# Mutating a nanobody against a Bacillota oxidoreductase

The starting design is a 124-residue nanobody, modeled with all three CDR loops against an NADP-dependent oxidoreductase domain-containing protein from Bacillota. All structures here are computed, so read every effect on binding as a prediction, not a measurement.

Target sequence: MEYLDLILIHAPKPWADYTGTDGFAAGNLAAWQGLEAAYQAGKVRAIGVANFDQADLQNLLDHGTVAPMVDQVLAHIGKTPLDLIDFAQNHDILVEAHSPFGHGDLVSNSDLQAIAGTYGVTVPQLAVRYLLQLGLAPLPKATSADHMRSNAAIDFVISDADMAKLKAWTGFHYSDETSVFPVYQK

Starting nanobody: QVQLQESGGGLVQAGGSLRLSCATSTHISRFRAYAWFRQAPGKEREFVAVLRLITGKTDYANSVKNRFTISRDNAKNTVYLQMNSLKPEDTAVYYCAATLRGRNVRREDEYDNWGQGTQVTVSS

Predicted complex (target, then binder):
Amino acid sequence: MEYLDLILIHAPKPWADYTGTDGFAAGNLAAWQGLEAAYQAGKVRAIGVANFDQADLQNLLDHGTVAPMVDQVLAHIGKTPLDLIDFAQNHDILVEAHSPFGHGDLVSNSDLQAIAGTYGVTVPQLAVRYLLQLGLAPLPKATSADHMRSNAAIDFVISDADMAKLKAWTGFHYSDETSVFPVYQK
Amino acid sequence: QVQLQESGGGLVQAGGSLRLSCATSTHISRFRAYAWFRQAPGKEREFVAVLRLITGKTDYANSVKNRFTISRDNAKNTVYLQMNSLKPEDTAVYYCAATLRGRNVRREDEYDNWGQGTQVTVSS
């Protein structure tokens, strides 16, 4: 349920050399105020943002009238923005996790395969369950109906001990074509 | 115009329980948060409990923590306040309130939609 149910503002591309957060802050607020008007008029059921960090969210909380309902950010095992998640959830903002499988790099990791094995599940199932136990909504890649069935098979619970390991896990890095080609083509 | 209607108030002995209901005339998910406030005679209205609709998180005034529970029934478009282990100091008019804003949900000035209140009296 979807199109008129939720509208998002994506953050402008940050330019470190700009550091002109005033421009981003004012532009973000102006765009947000347009969505607030549509929401308050009942034209859309929910409004939110994408790739907003804590300062970006704080700007809307301080100067807007309606708090963002959603913030879509990169989040998965090995790349979990725990401070941002805590901030957002304390302000009733749902964090939606894009790239829940790390562009596939999580699936081949032997440490994660071992943990998933203790629950009798696959790494994708572990990765989705991990996000759900953090209170996040995973946004998997566009998929067929078969993929949606597979994601629904996540009715297990990761132990507190294993959740702590996954939150603290630092062994992840994205493969890139240069690193993969020279190393694995040898 | 959205209407909030409280019910379930009454007289109860100390240590007893009551369940307050707040029915809304619109779909319950229209609002960002629902809260209960109360006002004892001669006192200012004070925050009691809040239910946030996006995350489902709840928050409570320290004076009612672990005794009161806020909840909802989406099918009935109703928010509840379960009040257990009631004390004479819980005697007040209880108000249901709802907000579209969702920012500072413990403050009464966040709420544009209020019920008329229901009396709760806790004896001796």

Numbering runs sequentially along each chain, without an antibody scheme. In CDR1, Arg30 hydrogen-bonds to the backbone of target Gln40, and Arg32 forms a salt bridge with target Asp92. CDR2 gathers around that same loop aspartate, with Ile54 also reaching target Met69 and the strand residue Leu94. CDR3 lies against the target's helical Tyr39 and its stretch from Leu61 to Ala67.

Each candidate mutates the baseline, meaning the best nanobody so far.

## R52N, R101V and R103S

Arg52 in CDR2 rests against target Asp92. In CDR3, Arg101 and Arg103 both touch target Thr65 and hydrogen-bond to nearby target backbone. Does replacing all three give better predicted affinity than the baseline?

No, far poorer. The candidate has no reliable placement on the target. Losing so much reach and positive charge may be responsible, but no single mutation can be blamed.

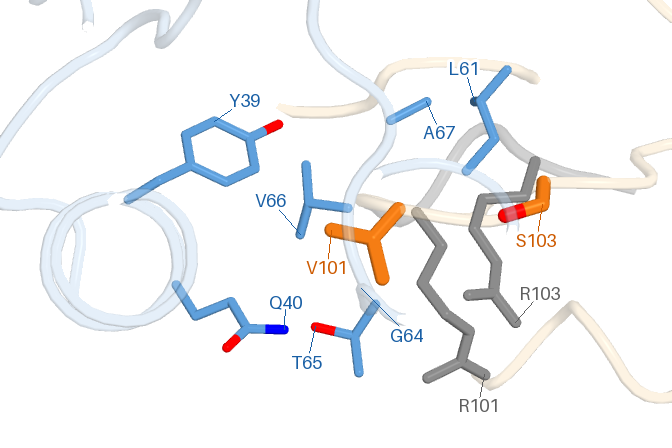
R103S and R101V are overlaid on the baseline pose near target Leu61, Thr65 and Ala67, with old side chains gray, new ones orange and target residues blue. Each close-up shows one of several predicted models, with close polar atoms joined by dashes; the text goes by what most predictions agree on, which may be fewer bonds.

## R32K, R52L and I54V

Besides its salt bridge, Arg32 hydrogen-bonds to the backbone of target Ala67, Pro68 and Asp92. Arg52 and Ile54 also touch that aspartate. Would this candidate be expected to bind less well?

Yes, far less well, and its pose is uncertain. Lysine keeps the charge but lacks arginine's broad, forked hydrogen-bonding tip, which is one possible cause among the three changes.

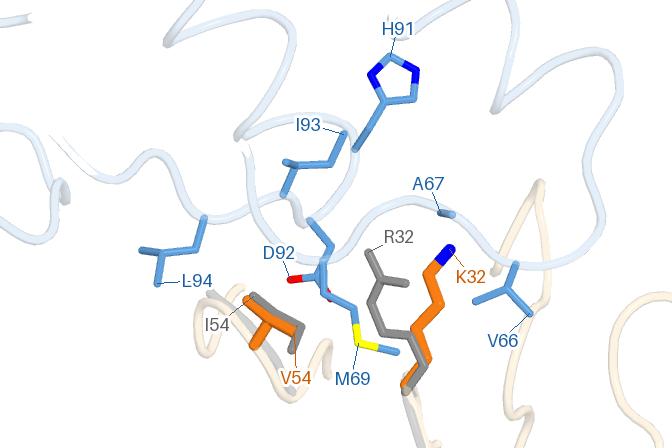
R32K and I54V are overlaid on the baseline pose beside target Ala67, Met69, Asp92 and Leu94.

## R52N, T55V and G56T

All three CDR2 residues meet target Asp92: Arg52 leans on it, Thr55 hydrogen-bonds to it through backbone and side chain, and Gly56 grazes it. Do these mutations leave predicted binding better or worse?

Much worse, with no dependable pose. Valine lacks the hydroxyl that suits a carboxylate, and replacing glycine may strain the loop, though neither effect is isolated.

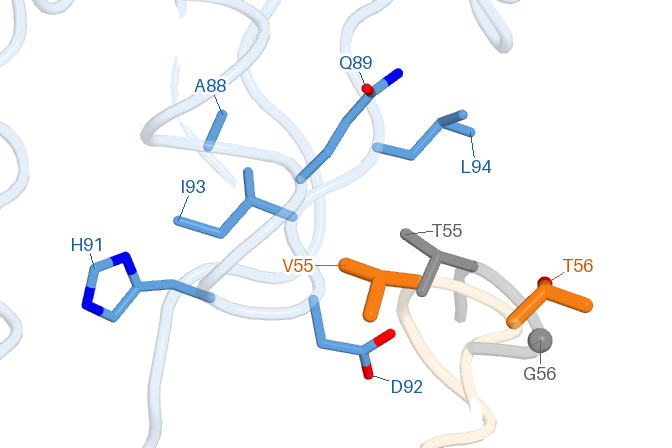
T55V and G56T are overlaid on the baseline pose near target Gln89, Asp92 and Leu94.

## R32E, R101Y and G102I

Arg32 pairs with target Asp92, Arg101 lies against target Thr65, and Gly102 brushes target Ala67 and His91. Would these mutations disrupt modeled binding?

Yes, binding is predicted to weaken, and the placement becomes unclear. Glutamate could be repelled by the aspartate, and the altered CDR3 may also fit poorly.

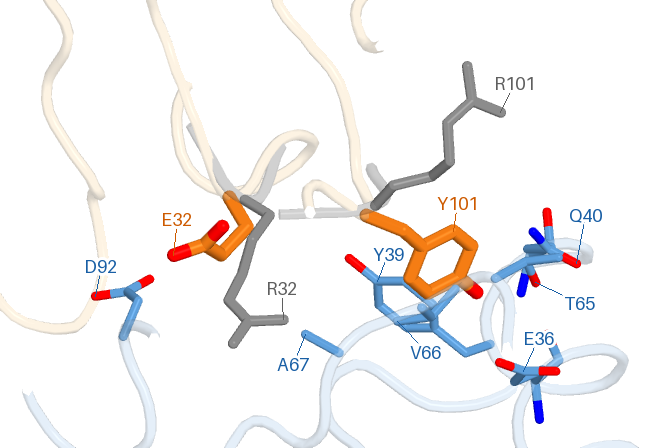
R101Y and R32E are overlaid on the baseline pose near target Tyr39, Thr65, Ala67 and Asp92.

## I54T

Ile54 nestles against target Met69, Asp92 and Leu94, while its backbone hydrogen-bonds to the aspartate. Does threonine give better predicted affinity?

No, far poorer: this mutation alone leaves no trustworthy pose. Threonine is branched like isoleucine but smaller and polar, and its hydroxyl probably suits the greasy methionine and leucine badly.

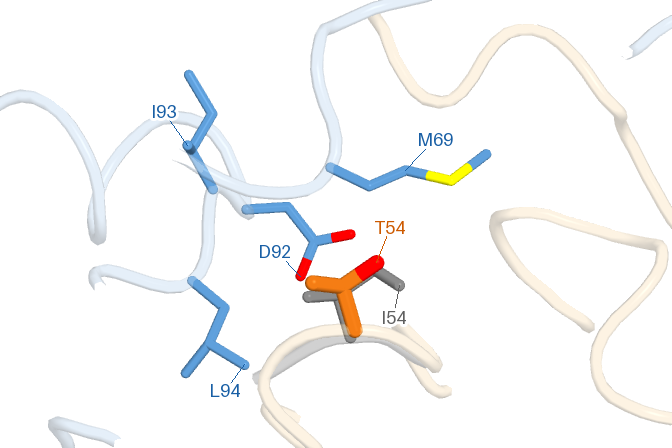
I54T is shown with target Met69, Asp92 and Leu94.

## L53M and K57R

These CDR2 residues make only glancing contact, Leu53 with target Asp92 and Lys57 with target Gln89. Would the candidate be expected to bind less well?

No, it is predicted to bind better, and it becomes the baseline. Met53 still only skims the aspartate, but Arg57 lies against target Gln89 and hydrogen-bonds to it and to Asn90. The nanobody's Arg103 also gains a bond to the backbone of target Thr65. Arginine's reach toward the helix's amide groups may help, although the two mutations share the credit.

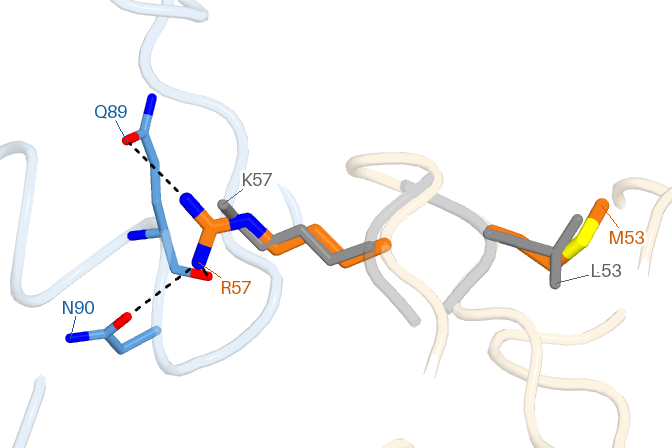
K57R and L53M are shown with target Gln89 and Asn90.

## F31S, R52K and I54R

Phe31 in CDR1 brushes target Tyr39, Arg52 touches target Asp92, and Ile54 covers target Met69 and Leu94. Is modeled binding better or worse with these mutations?

Far worse, with no convincing placement. A long, charged side chain on the hydrophobic patch is a likely problem, though the other mutations may contribute.

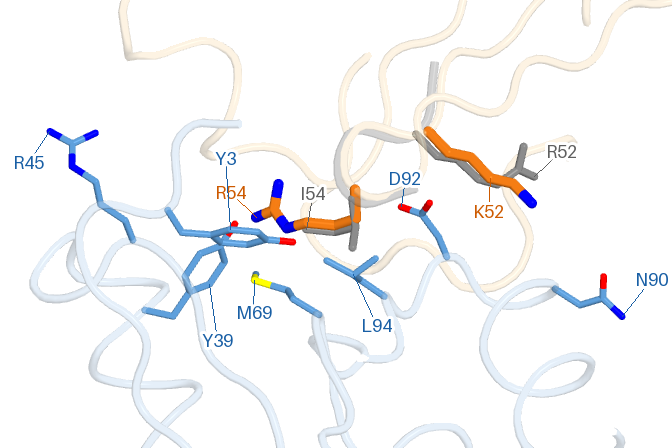
I54R and R52K are shown with target Met69, Asp92 and Leu94.

## F31I, R32H and R103Y

Phe31 grazes target Tyr39, Arg32 bridges to target Asp92, and Arg103 hydrogen-bonds to the backbone of target Gly64 and Thr65. Would these mutations disrupt predicted binding?

Yes, severely, and the pose is unresolved. Histidine and tyrosine rings probably cannot reproduce the charged, flexible reach of the arginines.

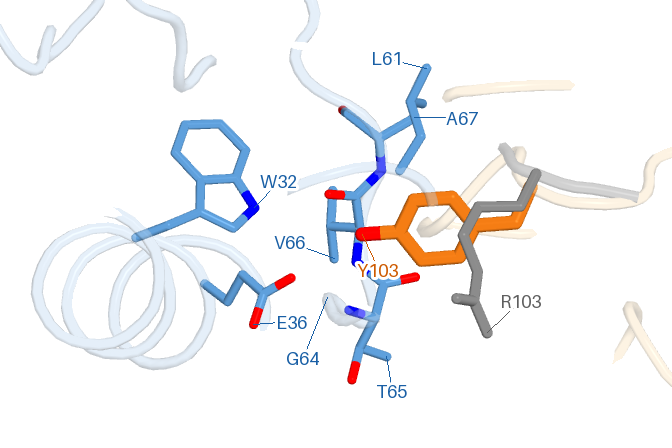
R103Y is overlaid on the baseline pose near target Leu61, Gly64, Thr65 and Ala67.

## R32I and I54R

Arg32 and Ile54 both touch target Met69 and Asp92, with the arginine supplying the salt bridge. Does swapping their side chains improve predicted affinity?

No, it is far poorer, with no reliable pose. The composition is unchanged, which suggests that charge and hydrophobic bulk each need a particular location.

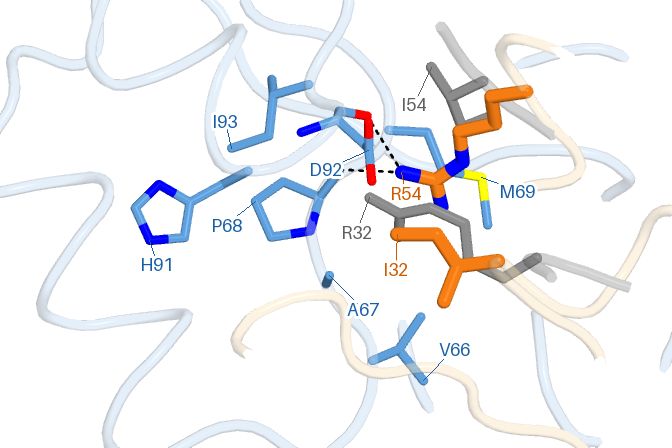
R32I and I54R are shown with target Ala67, Pro68, Met69 and Asp92.

## R52G

Arg52 rests against target Asp92 without forming a salt bridge. Would a glycine candidate be expected to bind less well?

No, it is predicted to bind better, and it becomes the baseline. Gly52 hardly meets the aspartate, but the nanobody's Met53 gains a backbone hydrogen bond to it. Arg32 presses closer to that aspartate and bonds to the backbone of target His91.

Some contacts fade: Arg30's side-chain bond to target Tyr39, Arg32's packing with target Ala67, and Thr55's packing with target Asp92. Glycine may give CDR2 room or flexibility to settle. Asparagine, leucine and lysine appeared here only alongside other mutations, so their own effects are unknown.

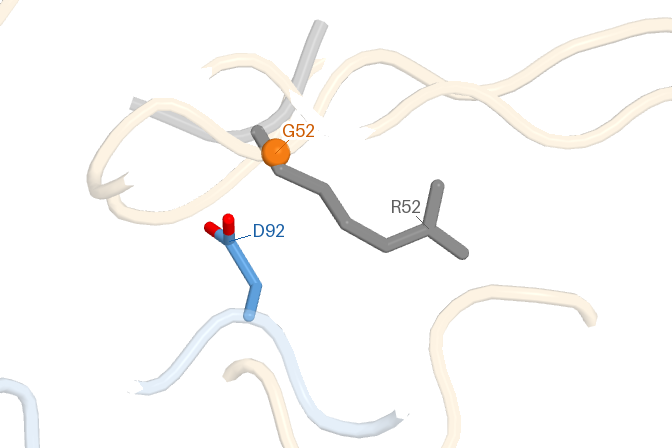
R52G is shown with target Asp92.

## I54F, R57Q and L100R

Ile54 sits on target Met69 and Leu94, Arg57 now hydrogen-bonds to target Asn90, and Leu100 in CDR3 touches target Tyr39. Do these mutations leave predicted binding better or worse?

Much worse, and the placement is uncertain. Phenylalanine may be too bulky for the patch, or arginine may be a poor substitute for leucine's nonpolar contact. The causes cannot be separated.

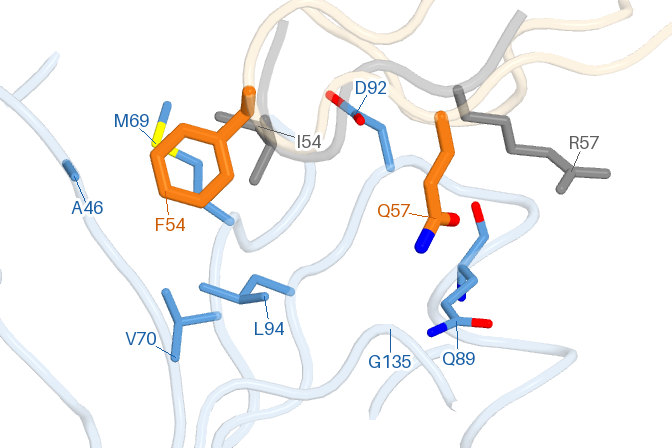
I54F and R57Q are shown with target Met69, Gln89, Asp92 and Leu94.

## R30Q

Arg30 now hydrogen-bonds to target Tyr39 through its own backbone. Would glutamine disrupt modeled binding?

No, binding looks undisturbed, and the baseline stays. Gln30 only brushes the tyrosine, suggesting that this contact contributes little.

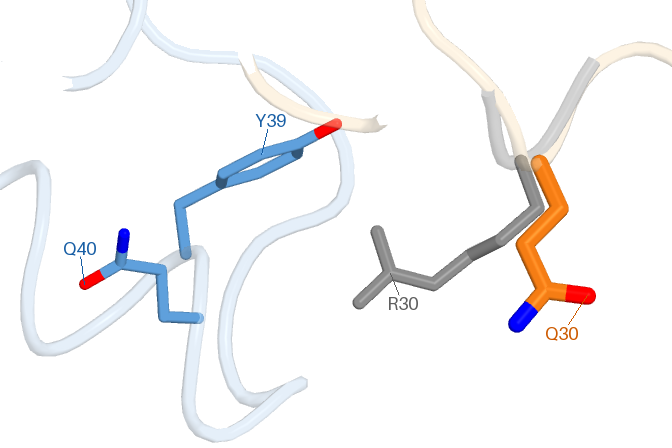
R30Q is shown with target Tyr39 and Gln40.

## R30N

Asparagine is a shorter neutral replacement for the same Arg30, whose backbone bonds to target Tyr39. Does it give better predicted affinity?

No, about equal, so Arg30 remains. Asn30 also makes only light contact with the tyrosine. Neither length nor charge seems important here.

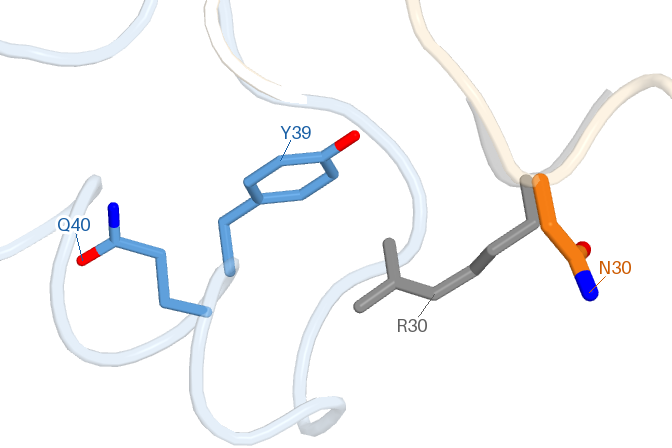
R30N is shown with target Tyr39 and Gln40.

## F31L and I54V

Phe31 now has no consistent target contact, while Ile54 meets target Met69, Asp92 and Leu94. Would this candidate be expected to bind less well?

No, about as well, and the baseline is unchanged. Leu31 stays clear of the target, and Val54 keeps isoleucine's contacts, although the nanobody's Arg32 loses some packing with target Asp92.

Valine resembles threonine in shape, so polarity likely explains the I54T result, with the caveat that the baselines differ. Valine's tolerance here also points toward R32K or R52L in the earlier candidate containing I54V.

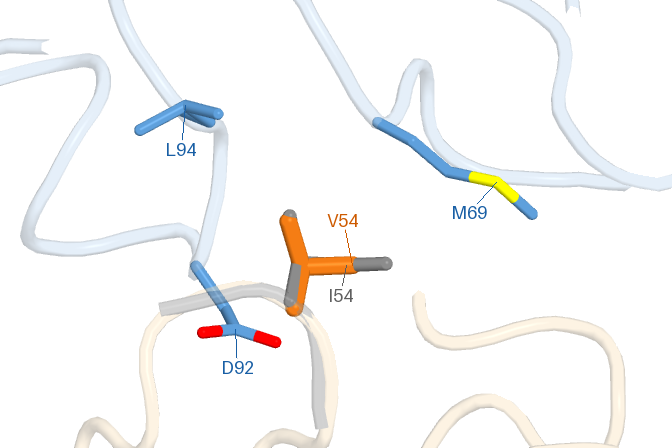
I54V is shown with target Met69, Asp92 and Leu94.

## R32T, I54E and L100Q

Arg32 pairs with target Asp92, Ile54 covers target Met69 and Leu94, and Leu100 touches target Tyr39. Is predicted binding better or worse after these mutations?

Far worse, with no credible pose. Together they remove the salt-bridging group, put an acid near the aspartate and make nonpolar contacts polar. Any of these could be costly.

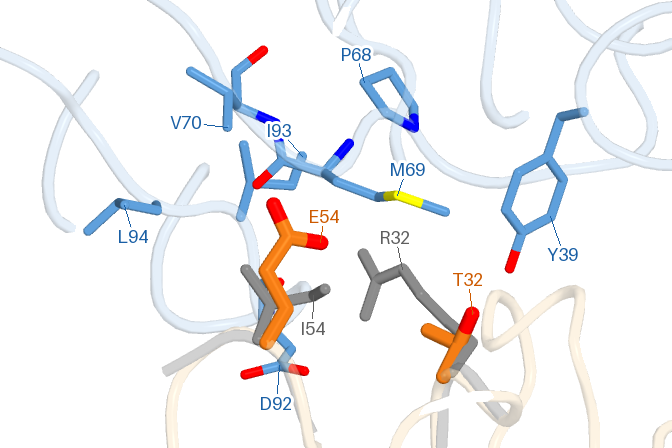
I54E and R32T are overlaid on the baseline pose near target Pro68, Met69, Asp92 and Leu94.

## F31L, R57K and V105L

Arg57 touches and hydrogen-bonds to target Asn90. Neither Phe31 nor CDR3's Val105 contacts the target consistently. Would these mutations disrupt modeled binding?

No, they are predicted to enhance it, making this the baseline. Lys57 touches the asparagine without the hydrogen bond, and neither leucine makes lasting target contact. Arg30 gains packing and a hydrogen bond with target Tyr39, and Arg32 regains packing with target Ala67. Arg32 loses its bond to target His91 and some packing with Asp92, while Arg101 loses its backbone bond to target Ala67.

These contacts do not clearly explain the gain, and no mutation can be credited alone. They do suggest that arginine is optional at position 57.

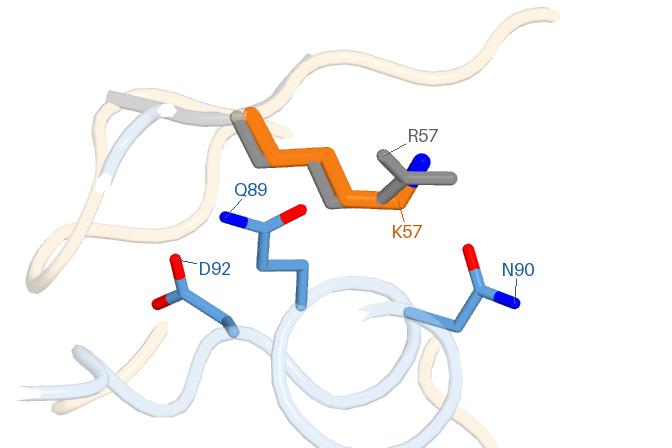
R57K is shown with target Gln89, Asn90 and Asp92.

## The final design

This last candidate is the best overall, with a confidently modeled interface and far better predicted binding than the start. It carries F31L, R52G, L53M and V105L, with position 57 back to lysine.

Final nanobody: QVQLQESGGGLVQAGGSLRLSCATSTHISRLRAYAWFRQAPGKEREFVAVLGMITGKTDYANSVKNRFTISRDNAKNTVYLQMNSLKPEDTAVYYCAATLRGRNLRREDEYDNWGQGTQVTVSS

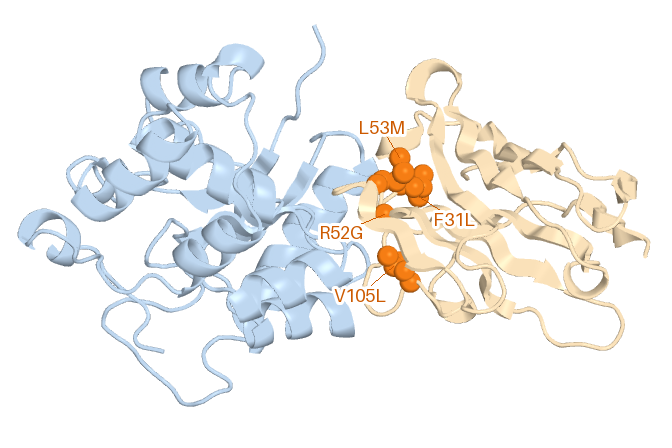
The final complex shows the target in pale blue, the nanobody in pale orange and side chains that differ from the start as orange spheres.

## What this target wants from a binder

The predictions favor an interface centered on target Asp92. The nanobody's Arg32 supplies a salt bridge and bonds to nearby target backbone, Thr55 offers a hydroxyl, and the backbone of positions 53 to 55 adds hydrogen bonds. Every candidate replacing Arg32 or Thr55 fares worse, though always with other mutations present.

Beside this polar center, the models favor a compact hydrophobic residue at nanobody position 54, isoleucine or valine, against target Met69 and Leu94. They favor glycine over arginine at position 52, accept lysine or arginine at 57, and tolerate neutral amides at 30.

In the final CDR3, Leu100 meets target Val66 and Ala67, Arg101 bonds to target Gly64, and Arg103 reaches target Leu61, Asp62 and His91. Keeping these is the cautious choice, since none is tested alone. Above all, the predictions argue against polar or charged side chains at position 54 and against giving up the arginine at position 32.